The target is the FAD-binding domain of a probable dihydroorotate dehydrogenase B electron transfer subunit from Methanocaldococcus jannaschii. The site is a strand running from Ile5 to Glu13, together with Lys19, Asp24 and the stretch from Lys71 to Ile75. It mixes greasy residues (Ile5, Ile11, Ile75) with many charged ones: Arg7, Lys9, Lys19 and Lys71 against Glu10, Glu13, Asp24, Glu72 and Asp74.

The target sequence is: EKPVICRIKEIIEESPTVKTFVVDKDFDFKPGQFAMLWLPGVDEKPFGFSSKNSFSVARVGEFTKKMHELKEGDIIGVRGPYGTYFEP

The binder is an antibody Fv. Residues are numbered sequentially along each chain.

The starting heavy and light chains are: VH: EVKLHQSGAELVNPGASVKISCKAPGYTSTEQIIEWVKQRPGHGLEWIGEININKGETNYNEKFKDKATFTADTSSNTAYMQLSSLTSDDSAVYYCAKLKIGYWGQGTTVTVSS VL: DIELTQSPSSMYASLGERVTITCKASQDISLNLNWFQQKPGKSPKTLIYHANVLEDGVPSRFSGSGSGQDYSLIISSLEFEDMGIYYCLQVKKTPYTFGGGTKLELK

Computed backbone of the complex, before any changes:
């Protein structure tokens, strides 16, 4: 399954260890679903949606440390939404 | 909508300096990069350099390092470019931009009088 | 510095015609290429980023293709409003560099 190519529009530092990444594509997710975030040439990992176009990432390991090095305009891939959900 | 707003046109004397401002929207981003671009007929478009508004870090095109100086005011979310020792070769339209995001300011025309 | 060679430098085309503009980089830029349009007296308008991703609000008749060093902007069916100058821009590494432009005029 091929990731959707997204450009980072905004990066919000929520805390010293958490950043929210806002992308230029909207995803029709349901509460409880997740996406696979892909860093080209690095890896991909699952993250929950913070909104239709954003993901909050805590800096806890190698992949998320590299996520925290991203800047506005950098490209990531997004696969999803995936996972079990509930109707609000 | 206007995403980057630049200061108005400048008519200046040779040898003087000019400072152009570029106000970015009030983003909470920690990685706001503002690029500066020069456009003249016959010389195309040239990247002058960039500044991180939040950190003050700069990166200059070697061709312009002795001509342009970048500063920023994080609290007002504004970037500045100062051009020094102006000559007729500095007459151009100058853009601020977020090139990797694809946002462009409206441009600032600088005219160096003879 | 990465040099971008844009072709043609100018061209005439008829309404409804398919238009192709090319941009060749002096080294691999790994899809880090944007296309933008500029009309006389106006600021640039970005059309495509990452070689082939269409900006929001840009008509679907515009598309981009290519990889490595060779990239193209395609207008599938030319419309009157598409007249202007088109530029490629590489954002792979600084100094960022621009193609020389392609002036597109009605035949």
């Amino acid at each position: 399954e091929k990731p959707v190519i997204c450009r980072i529009k905004e990066i919000i530092e929520e805390s010293p260890t958490v950043k929210t990444f806002v992308v230029d594509k909207d995803f029709d997710f349901k509460p409880g679903q997740f996406a696979m975030l892909w860093l080209p040439g690095v890896d991909e990992k699952p993250f929950g949606f913070s909104s239709k176009n954003s993901f909050s990432v805590a800096r806890v390991g190698e992949f998320t440390k590299k996520m925290h090095e991203l800047k506005e305009g950098d490209i990531i891939g997004v696969r999803g939404p995936y996972g079990t959900y509930f109707e609000p | 909508e206007v995403k980057l707003h630049q200061s108005g046109a400048e008519l200046v004397n040779p040898g003087a300096s000019v400072k152009i401002s570029c106000k970015a929207p009030g983003y909470t981003s920690t990685e706001q990069i503002i690029e500066w671009v020069k456009q003249r007929p016959g010389h195309g478009l040239e990247w002058i350099g960039e500044i991180n508004i939040n950190k003050g870090e700069t990166n200059y095109n070697e061709k312009f390092k002795d001509k342009a100086t970048f500063t920023a005011d994080t609290s007002s979310n504004t970037a500045y470019m100062q051009l020094s020792s102006l000559t007729s070769d500095d007459s151009a339209v100058y853009y601020c931009a977020k090139l990797k995001i694809g946002y462009w300011g409206q441009g600032t025309t600088v005219t160096v009088s003879s | 510095d990465i040099e971008l060679t844009q072709s043609p430098s100018s061209m005439y085309a008829s309404l409804g015609e398919r238009v192709t503009i090319t941009c060749k980089a002096s080294q691999d830029i790994s899809l880090n290429l944007n296309w933008f349009q500029q009309k006389p007296g106006k600021s640039p308008k970005t059309l495509i980023y990452h070689a082939n991703v269409l900006e929001d609000g840009v008509p679907s008749r515009f598309s981009g293709s290519g990889s490595g060093q060779d990239y193209s902007l395609i207008i599938s069916s030319l419309e009157f409003e598409d007249m202007g100058i088109y530029y490629c821009l590489q954002v792979k590494k600084t100094p960022y560099t621009f193609g020389g432009g392609t002036k597109l005029e009605l035949k």

At the start, heavy-chain Lys98 and Lys100 form salt bridges with the target's Glu72 and Asp74, and light-chain Glu55 pairs with Arg7. Light-chain Tyr49 and His50 cover Ile75. All structures and outcomes here are computed, not measured, so real binding could turn out differently.

Each trial makes one swap in the best design so far, the incumbent.

## Trial 1: heavy-chain I101L

Heavy-chain Ile101 sits in CDR-H3, resting against the target's Glu72 while its backbone hydrogen-bonds to Arg7. What does a leucine do here?

I101L scores above the starting design and becomes the incumbent. The backbone bond stays, and Leu101 now touches Arg7, Lys9, Glu72 and Gly73. The likely gain is broader contact from a side chain of the same size and greasiness but a different shape.

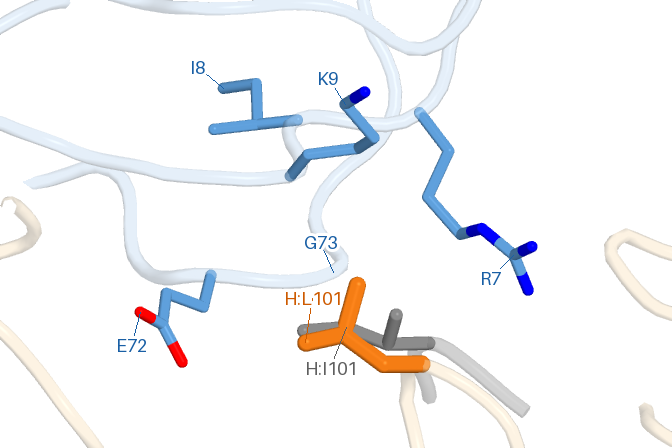
Heavy-chain I101L, old side chain in gray and new one in orange, with target residues Arg7, Lys9, Glu72 and Gly73 among those in blue. Here and below, any dashes link polar atoms that lie close in one sampled model; the text follows the consensus of the predictions, so the two can differ.

## Trial 2: light-chain Y49S

Light-chain Tyr49 is a framework residue that lies against the target's Arg7 and Ile75 and hydrogen-bonds to Asp24. Can a small serine replace it?

Y49S is inferior by the score, and the incumbent stays. Ser49 hydrogen-bonds to Arg7 but no longer covers Arg7 or Ile75, and heavy-chain Leu101 loses its backbone bond to Arg7. Serine is probably too small to replace the ring's contact.

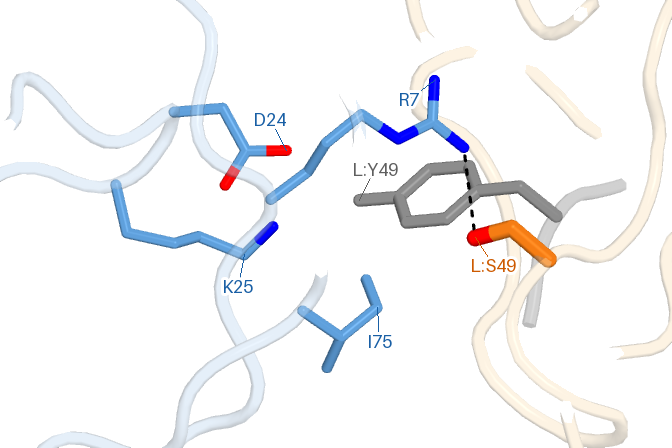
Light-chain Y49S, with target residues Arg7, Asp24, Lys25 and Ile75.

## Trial 3: heavy-chain L101W

Heavy-chain Leu101 touches four target residues. Would the much larger tryptophan use the space better?

The score puts L101W below the incumbent, which is kept. Trp101 keeps the backbone bond to Arg7, reaches Ile8 and Asp24, and adds a side-chain hydrogen bond to the backbone of Ile8, though it gives up Gly73. The contacts alone don't explain the drop; the added bulk may fit poorly.

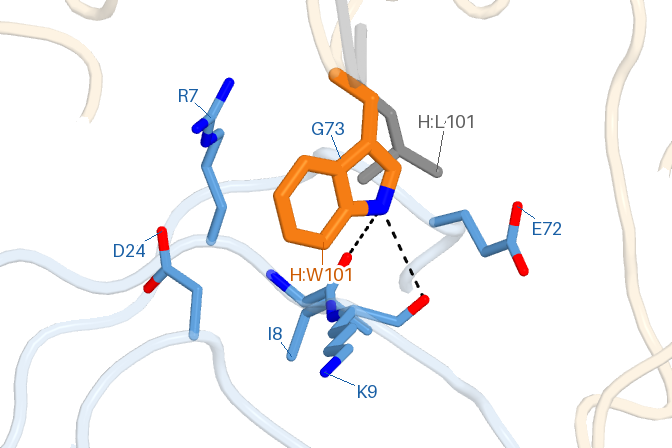
Heavy-chain L101W, with target residues Arg7, Ile8, Lys9, Asp24, Glu72 and Gly73.

## Trial 4: light-chain Y49Q

Back at light-chain Tyr49, glutamine is longer than serine and still polar. Is length enough?

Y49Q scores far below the incumbent, so Tyr49 remains. Gln49 touches and hydrogen-bonds to Arg7, but contact with Ile75 and the bond to Asp24 are gone. Heavy-chain Leu101 also loses its hold on Arg7 and Glu72, while neighboring Leu99 moves onto Lys9, Glu72 and Gly73. A polar, non-aromatic side chain seems a poor match for Ile75.

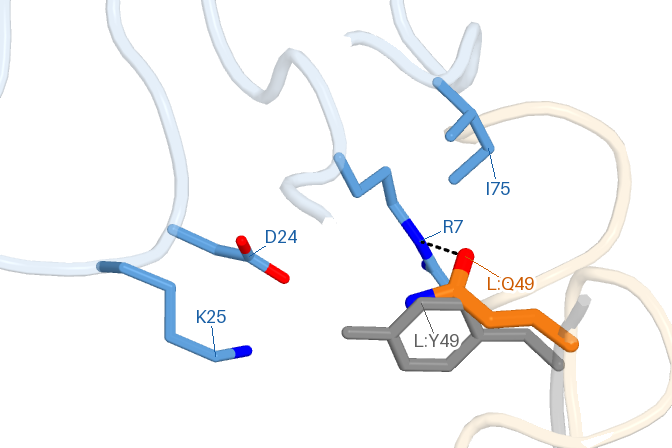
Light-chain Y49Q, with target residues Arg7, Asp24, Lys25 and Ile75.

## Trial 5: heavy-chain I33A

Heavy-chain Ile33, in CDR-H1, makes only slight contact with the target's Glu72. What happens when it is cut back to alanine?

I33A scores level with the incumbent, and Ile33 stays. Ala33 has the same slight contact with Glu72, and heavy-chain Tyr27 comes to rest on Glu10. With so little contact in either version, a flat result is unsurprising.

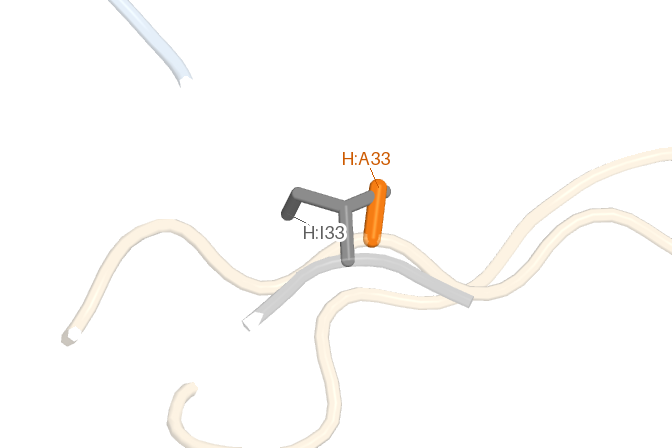
Heavy-chain I33A, with no target residue close enough to be drawn.

## Trial 6: heavy-chain T30M

Heavy-chain Thr30, in CDR-H1, bonds backbone to backbone with the target's Ile11, and its side chain hydrogen-bonds to the backbone of Ile11 and Glu13. Does methionine, which lacks the hydroxyl, cost anything?

There is no real change: T30M scores about even, and the incumbent keeps Thr30. The backbone pairing survives and the side-chain bonds vanish. Elsewhere, Leu101 loses its backbone bond to Arg7, but heavy-chain Glu31 is no longer crowded by the like-charged Glu13. Such gains and losses may offset one another.

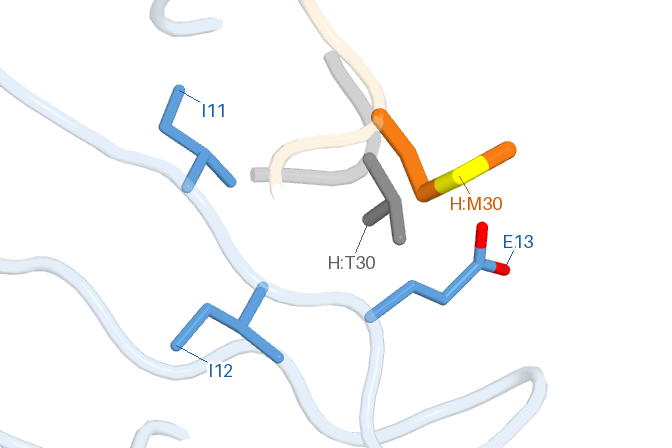
Heavy-chain T30M, with target residues Ile11, Ile12 and Glu13.

## Trial 7: heavy-chain G102W

Heavy-chain Gly102, in CDR-H3, has only a passing contact with the target's Arg7. Can a large aromatic ring make more of that spot?

G102W is inferior by the score and is not carried forward. Trp102 does rest against Arg7, but neighboring Leu101 loses both its contact with Arg7 and its backbone bond there. The bulky ring probably displaces a better partner.

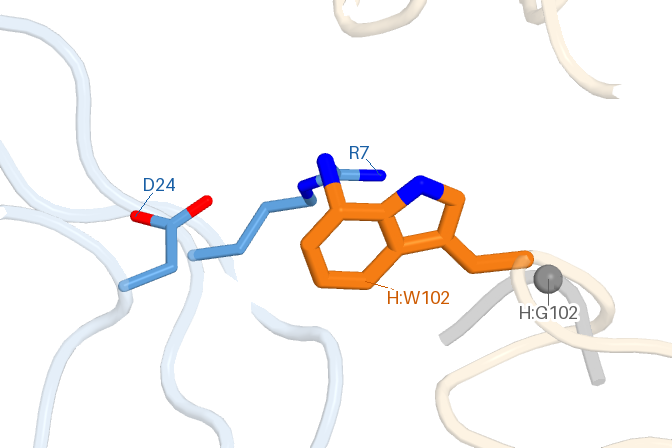
Heavy-chain G102W, with target residues Arg7 and Asp24.

## Trial 8: heavy-chain G102E

At the same glycine, glutamate offers a negative charge to the target's positive Arg7. Does that charge match pay?

It lands below the incumbent, and Gly102 stays. Glu102 forms the salt bridge with Arg7, yet Leu101 again loses its backbone bond and its contact with Arg7, and this time Glu72 as well. As with tryptophan, adding a side chain here appears to cost more at Leu101 than it brings.

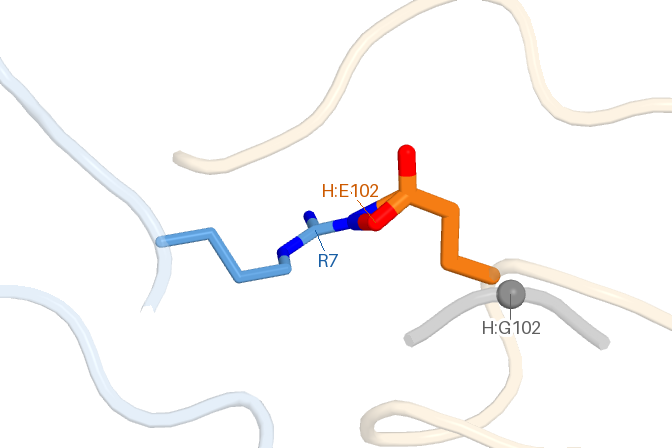
Heavy-chain G102E, with target residue Arg7.

## Trial 9: light-chain Y49F

Phenylalanine keeps the ring of light-chain Tyr49 but drops the hydroxyl, and with it the hydrogen bond to the target's Asp24. Which matters more?

Y49F is superior by the score and becomes the incumbent. Phe49 still covers Arg7 and Ile75. Light-chain Val53 now touches Ile5, heavy-chain Tyr27 touches Glu10, and two close pairs of like charges disappear. The greasy aromatic surface seems to matter more than the lost bond.

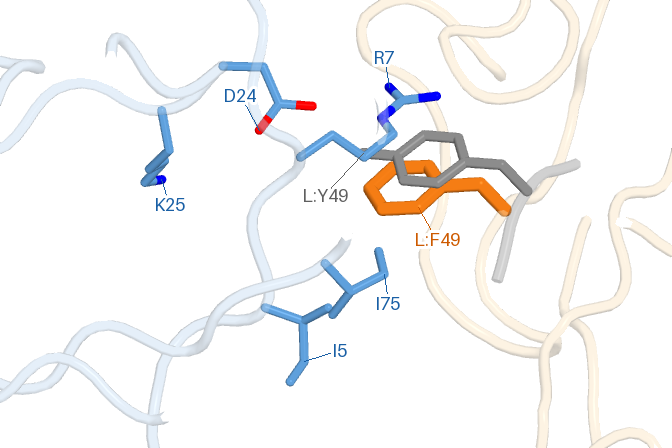
Light-chain Y49F, with target residues Ile5, Arg7, Asp24, Lys25 and Ile75.

## Trial 10: heavy-chain Y103F

Heavy-chain Tyr103, near the end of CDR-H3, only grazes the target's Lys9. Is its hydroxyl needed?

Y103F scores level with the incumbent, which keeps Tyr103. Phe103 has no steady contact with the target, so little is lost from a position that offered little.

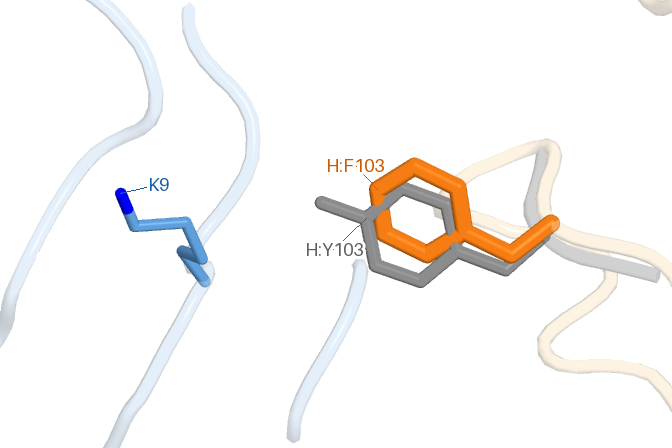
Heavy-chain Y103F, with target residue Lys9.

## Trial 11: heavy-chain T28R

Heavy-chain Thr28, in CDR-H1, hydrogen-bonds to the target's Glu10. What does a long, positively charged arginine do instead?

T28R scores above the incumbent and takes its place. Arg28 gives up the bond to Glu10 and rests against Ile12. No salt bridge appears, but a positive charge may suit a stretch rich in glutamates.

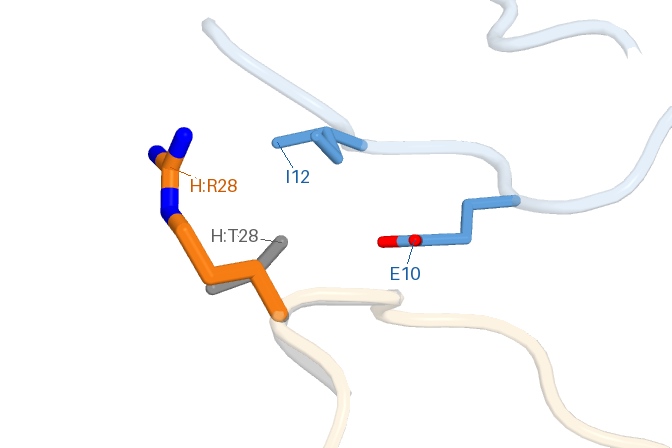
Heavy-chain T28R, with target residues Glu10 and Ile12.

## Trial 12: heavy-chain K100H

Heavy-chain Lys100, in CDR-H3, rests on the target's Gly73 and forms a salt bridge with Asp74. Can histidine stand in?

K100H falls far below the incumbent, so Lys100 stays. His100 still touches Gly73, but the salt bridge is gone. Histidine is shorter and mostly uncharged at neutral pH, which likely makes it a weak partner for Asp74.

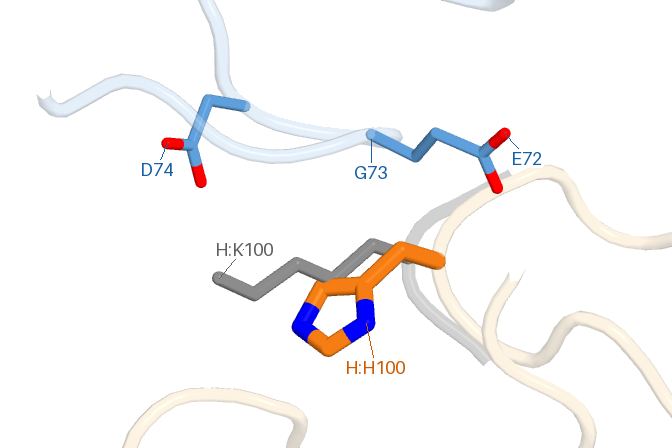
Heavy-chain K100H, with target residues Glu72, Gly73 and Asp74.

## Trial 13: heavy-chain S29R

Heavy-chain Ser29 lies beside Arg28, touching the target's Glu10, with its side chain hydrogen-bonded to the backbone of Ile11. Does a second arginine add to the first?

By the score, S29R is far inferior, and Ser29 is kept. Arg29 gains a salt bridge with Glu72 and a side-chain bond to the backbone of Lys9, and Arg28 pairs with Glu14. Against that, Thr30's side-chain bond to Ile11, Ile33's backbone bond to Glu72 and Lys98's contact with Glu72 all go. The larger side chain probably disturbs its neighbors.

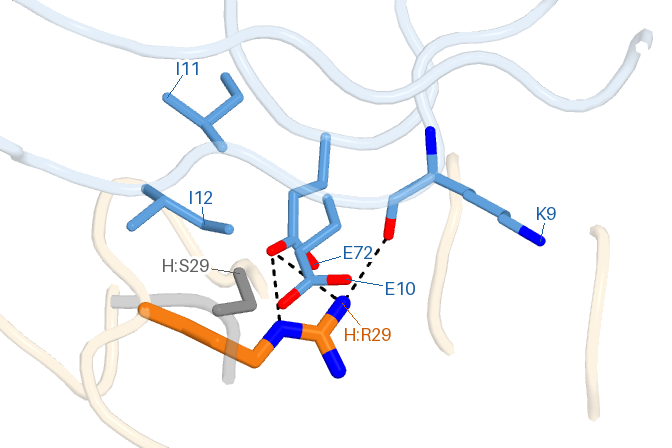
Heavy-chain S29R, with target residues Lys9, Glu10, Ile11, Ile12 and Glu72.

## Trial 14: heavy-chain I33F

In the present incumbent, the backbone of heavy-chain Ile33 hydrogen-bonds to the target's Glu72. Would phenylalanine add useful contact?

I33F scores below the incumbent and is dropped. Phe33 keeps the backbone bond and reaches Lys71, and Gln32 now touches Glu72, but Lys98 no longer rests against Glu72. The ring may simply be too large here.

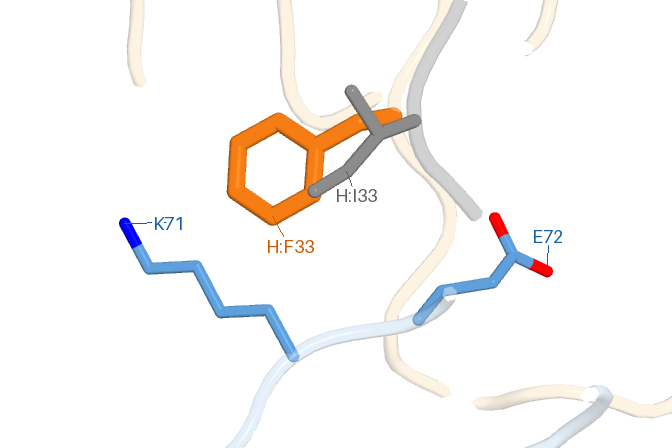
Heavy-chain I33F, with target residues Lys71 and Glu72.

## Trial 15: heavy-chain E31Y

Heavy-chain Glu31, in CDR-H1, forms a salt bridge with the target's Lys19. Can tyrosine make up for it with surface contact?

The result is far below the incumbent, and Glu31 stays. Tyr31 rests against Ile11 but cannot pair with Lys19, and Leu101 loses its backbone bond to and contact with Arg7. Losing the negative charge beside a lysine is the likeliest cost.

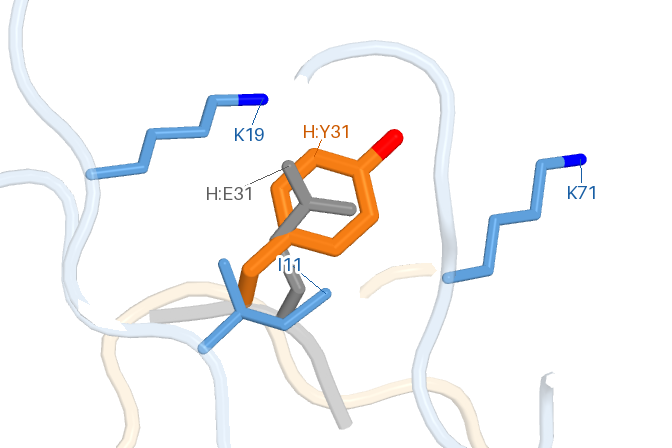
Heavy-chain E31Y, with target residues Ile11, Lys19 and Lys71.

## Trial 16: heavy-chain K100E

Glutamate reverses the charge of heavy-chain Lys100, which pairs with the target's Asp74. Could it find a lysine instead?

It does, pairing with Lys71, yet K100E scores far below the incumbent and Lys100 is retained. Contact with Gly73 persists, but the Asp74 salt bridge is lost. Placing a negative charge near Asp74 and Glu72 probably causes repulsion.

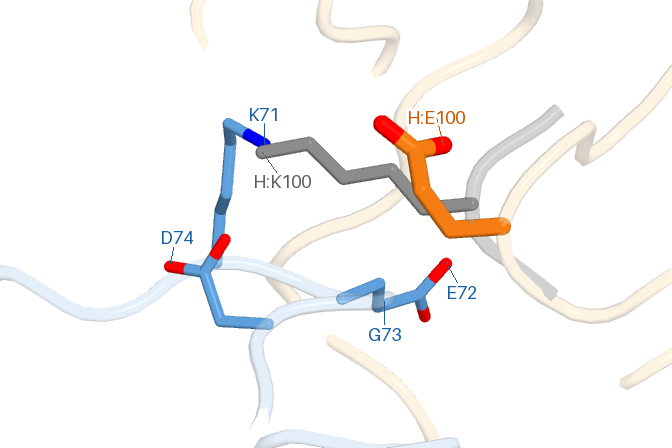
Heavy-chain K100E, with target residues Lys71, Glu72, Gly73 and Asp74.

## Trial 17: heavy-chain I33L

Leucine is as large and greasy as heavy-chain Ile33, but shaped differently. Does shape matter beside the target's Glu72?

Not by the score: I33L ties with the incumbent, which keeps Ile33. The backbone bond to Glu72 is unchanged, in keeping with so similar a side chain.

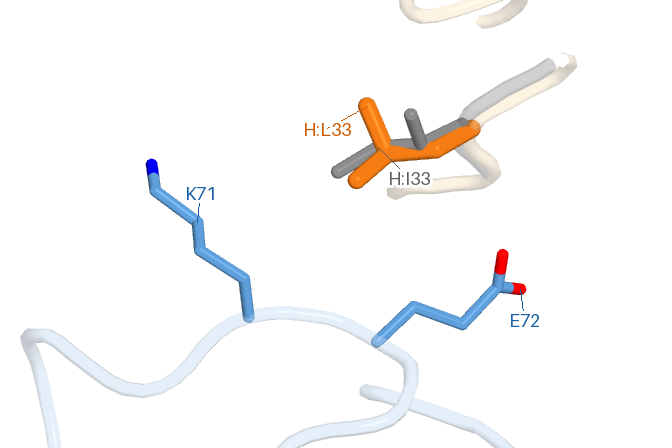
Heavy-chain I33L, with target residues Lys71 and Glu72.

## Trial 18: heavy-chain I33V

Valine is only slightly smaller than heavy-chain Ile33. Is that a harmless trim?

I33V scores far below the incumbent, so Ile33 stays. The backbone bond to the target's Glu72 is lost, Lys98 no longer rests against Glu72, and Leu101 leaves Lys9 and Glu72. Why so small a trim does this is unclear, since alanine scored level in an earlier incumbent.

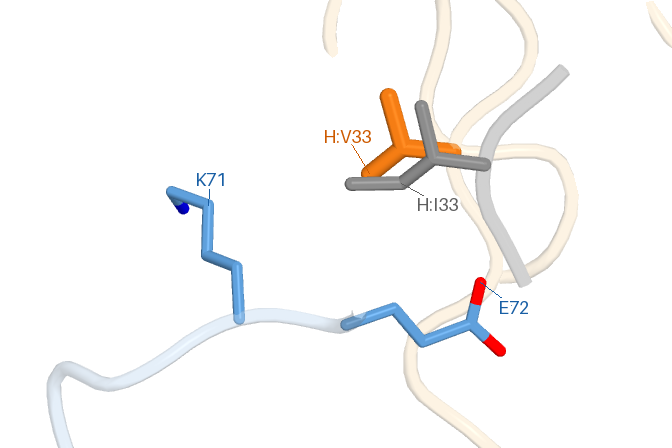
Heavy-chain I33V, with target residues Lys71 and Glu72.

## The final design

The best design carries three swaps, heavy-chain T28R and I101L and light-chain Y49F, and scores far above the start, with a confidently predicted interface.

Its heavy and light chains are: VH: EVKLHQSGAELVNPGASVKISCKAPGYRSTEQIIEWVKQRPGHGLEWIGEININKGETNYNEKFKDKATFTADTSSNTAYMQLSSLTSDDSAVYYCAKLKLGYWGQGTTVTVSS VL: DIELTQSPSSMYASLGERVTITCKASQDISLNLNWFQQKPGKSPKTLIFHANVLEDGVPSRFSGSGSGQDYSLIISSLEFEDMGIYYCLQVKKTPYTFGGGTKLELK

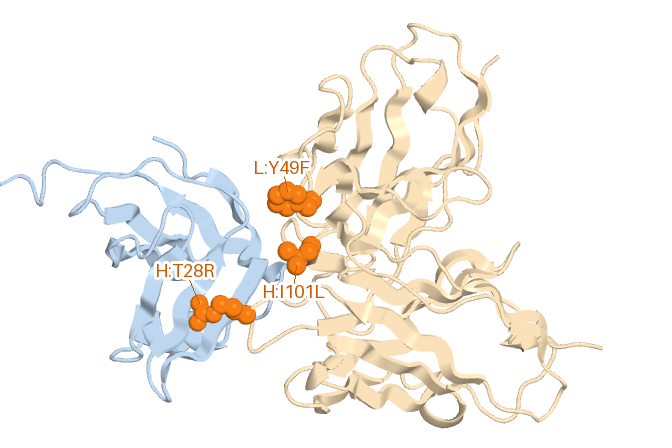
The whole final complex, target in pale blue and binder in pale orange, with the side chains that differ from the start as orange spheres.

## What this target wants from a binder

The predictions favor matching charges at the edges of the site. Heavy-chain position 100 needs a lysine facing Asp74, as both histidine and glutamate score far lower. Position 31 favors a glutamate facing Lys19, though only tyrosine was tried against it. Heavy-chain Lys98 and light-chain Glu55 pair with Glu72 and Arg7, but neither was tested.

Over Arg7 and Ile75, light-chain position 49 wants an aromatic, greasy side chain: phenylalanine beats tyrosine, while serine and glutamine fall behind. Heavy-chain position 101 favors leucine over both isoleucine and tryptophan.

Size matters around these anchors. Position 102 is best left as glycine, since even a well-matched charge there scores worse, and position 29 favors a small serine over arginine. At position 28, arginine improves on threonine, so a positive charge helps at one position and hurts at the next.

Some positions are forgiving. Threonine and methionine score alike at heavy-chain 30, as do tyrosine and phenylalanine at 103. Position 33 accepts isoleucine or leucine, but phenylalanine and valine score lower, and alanine's level result came in an earlier incumbent.

Above all, avoid buying a new contact at the expense of an old one: several swaps that gain a salt bridge or a wider surface still score lower.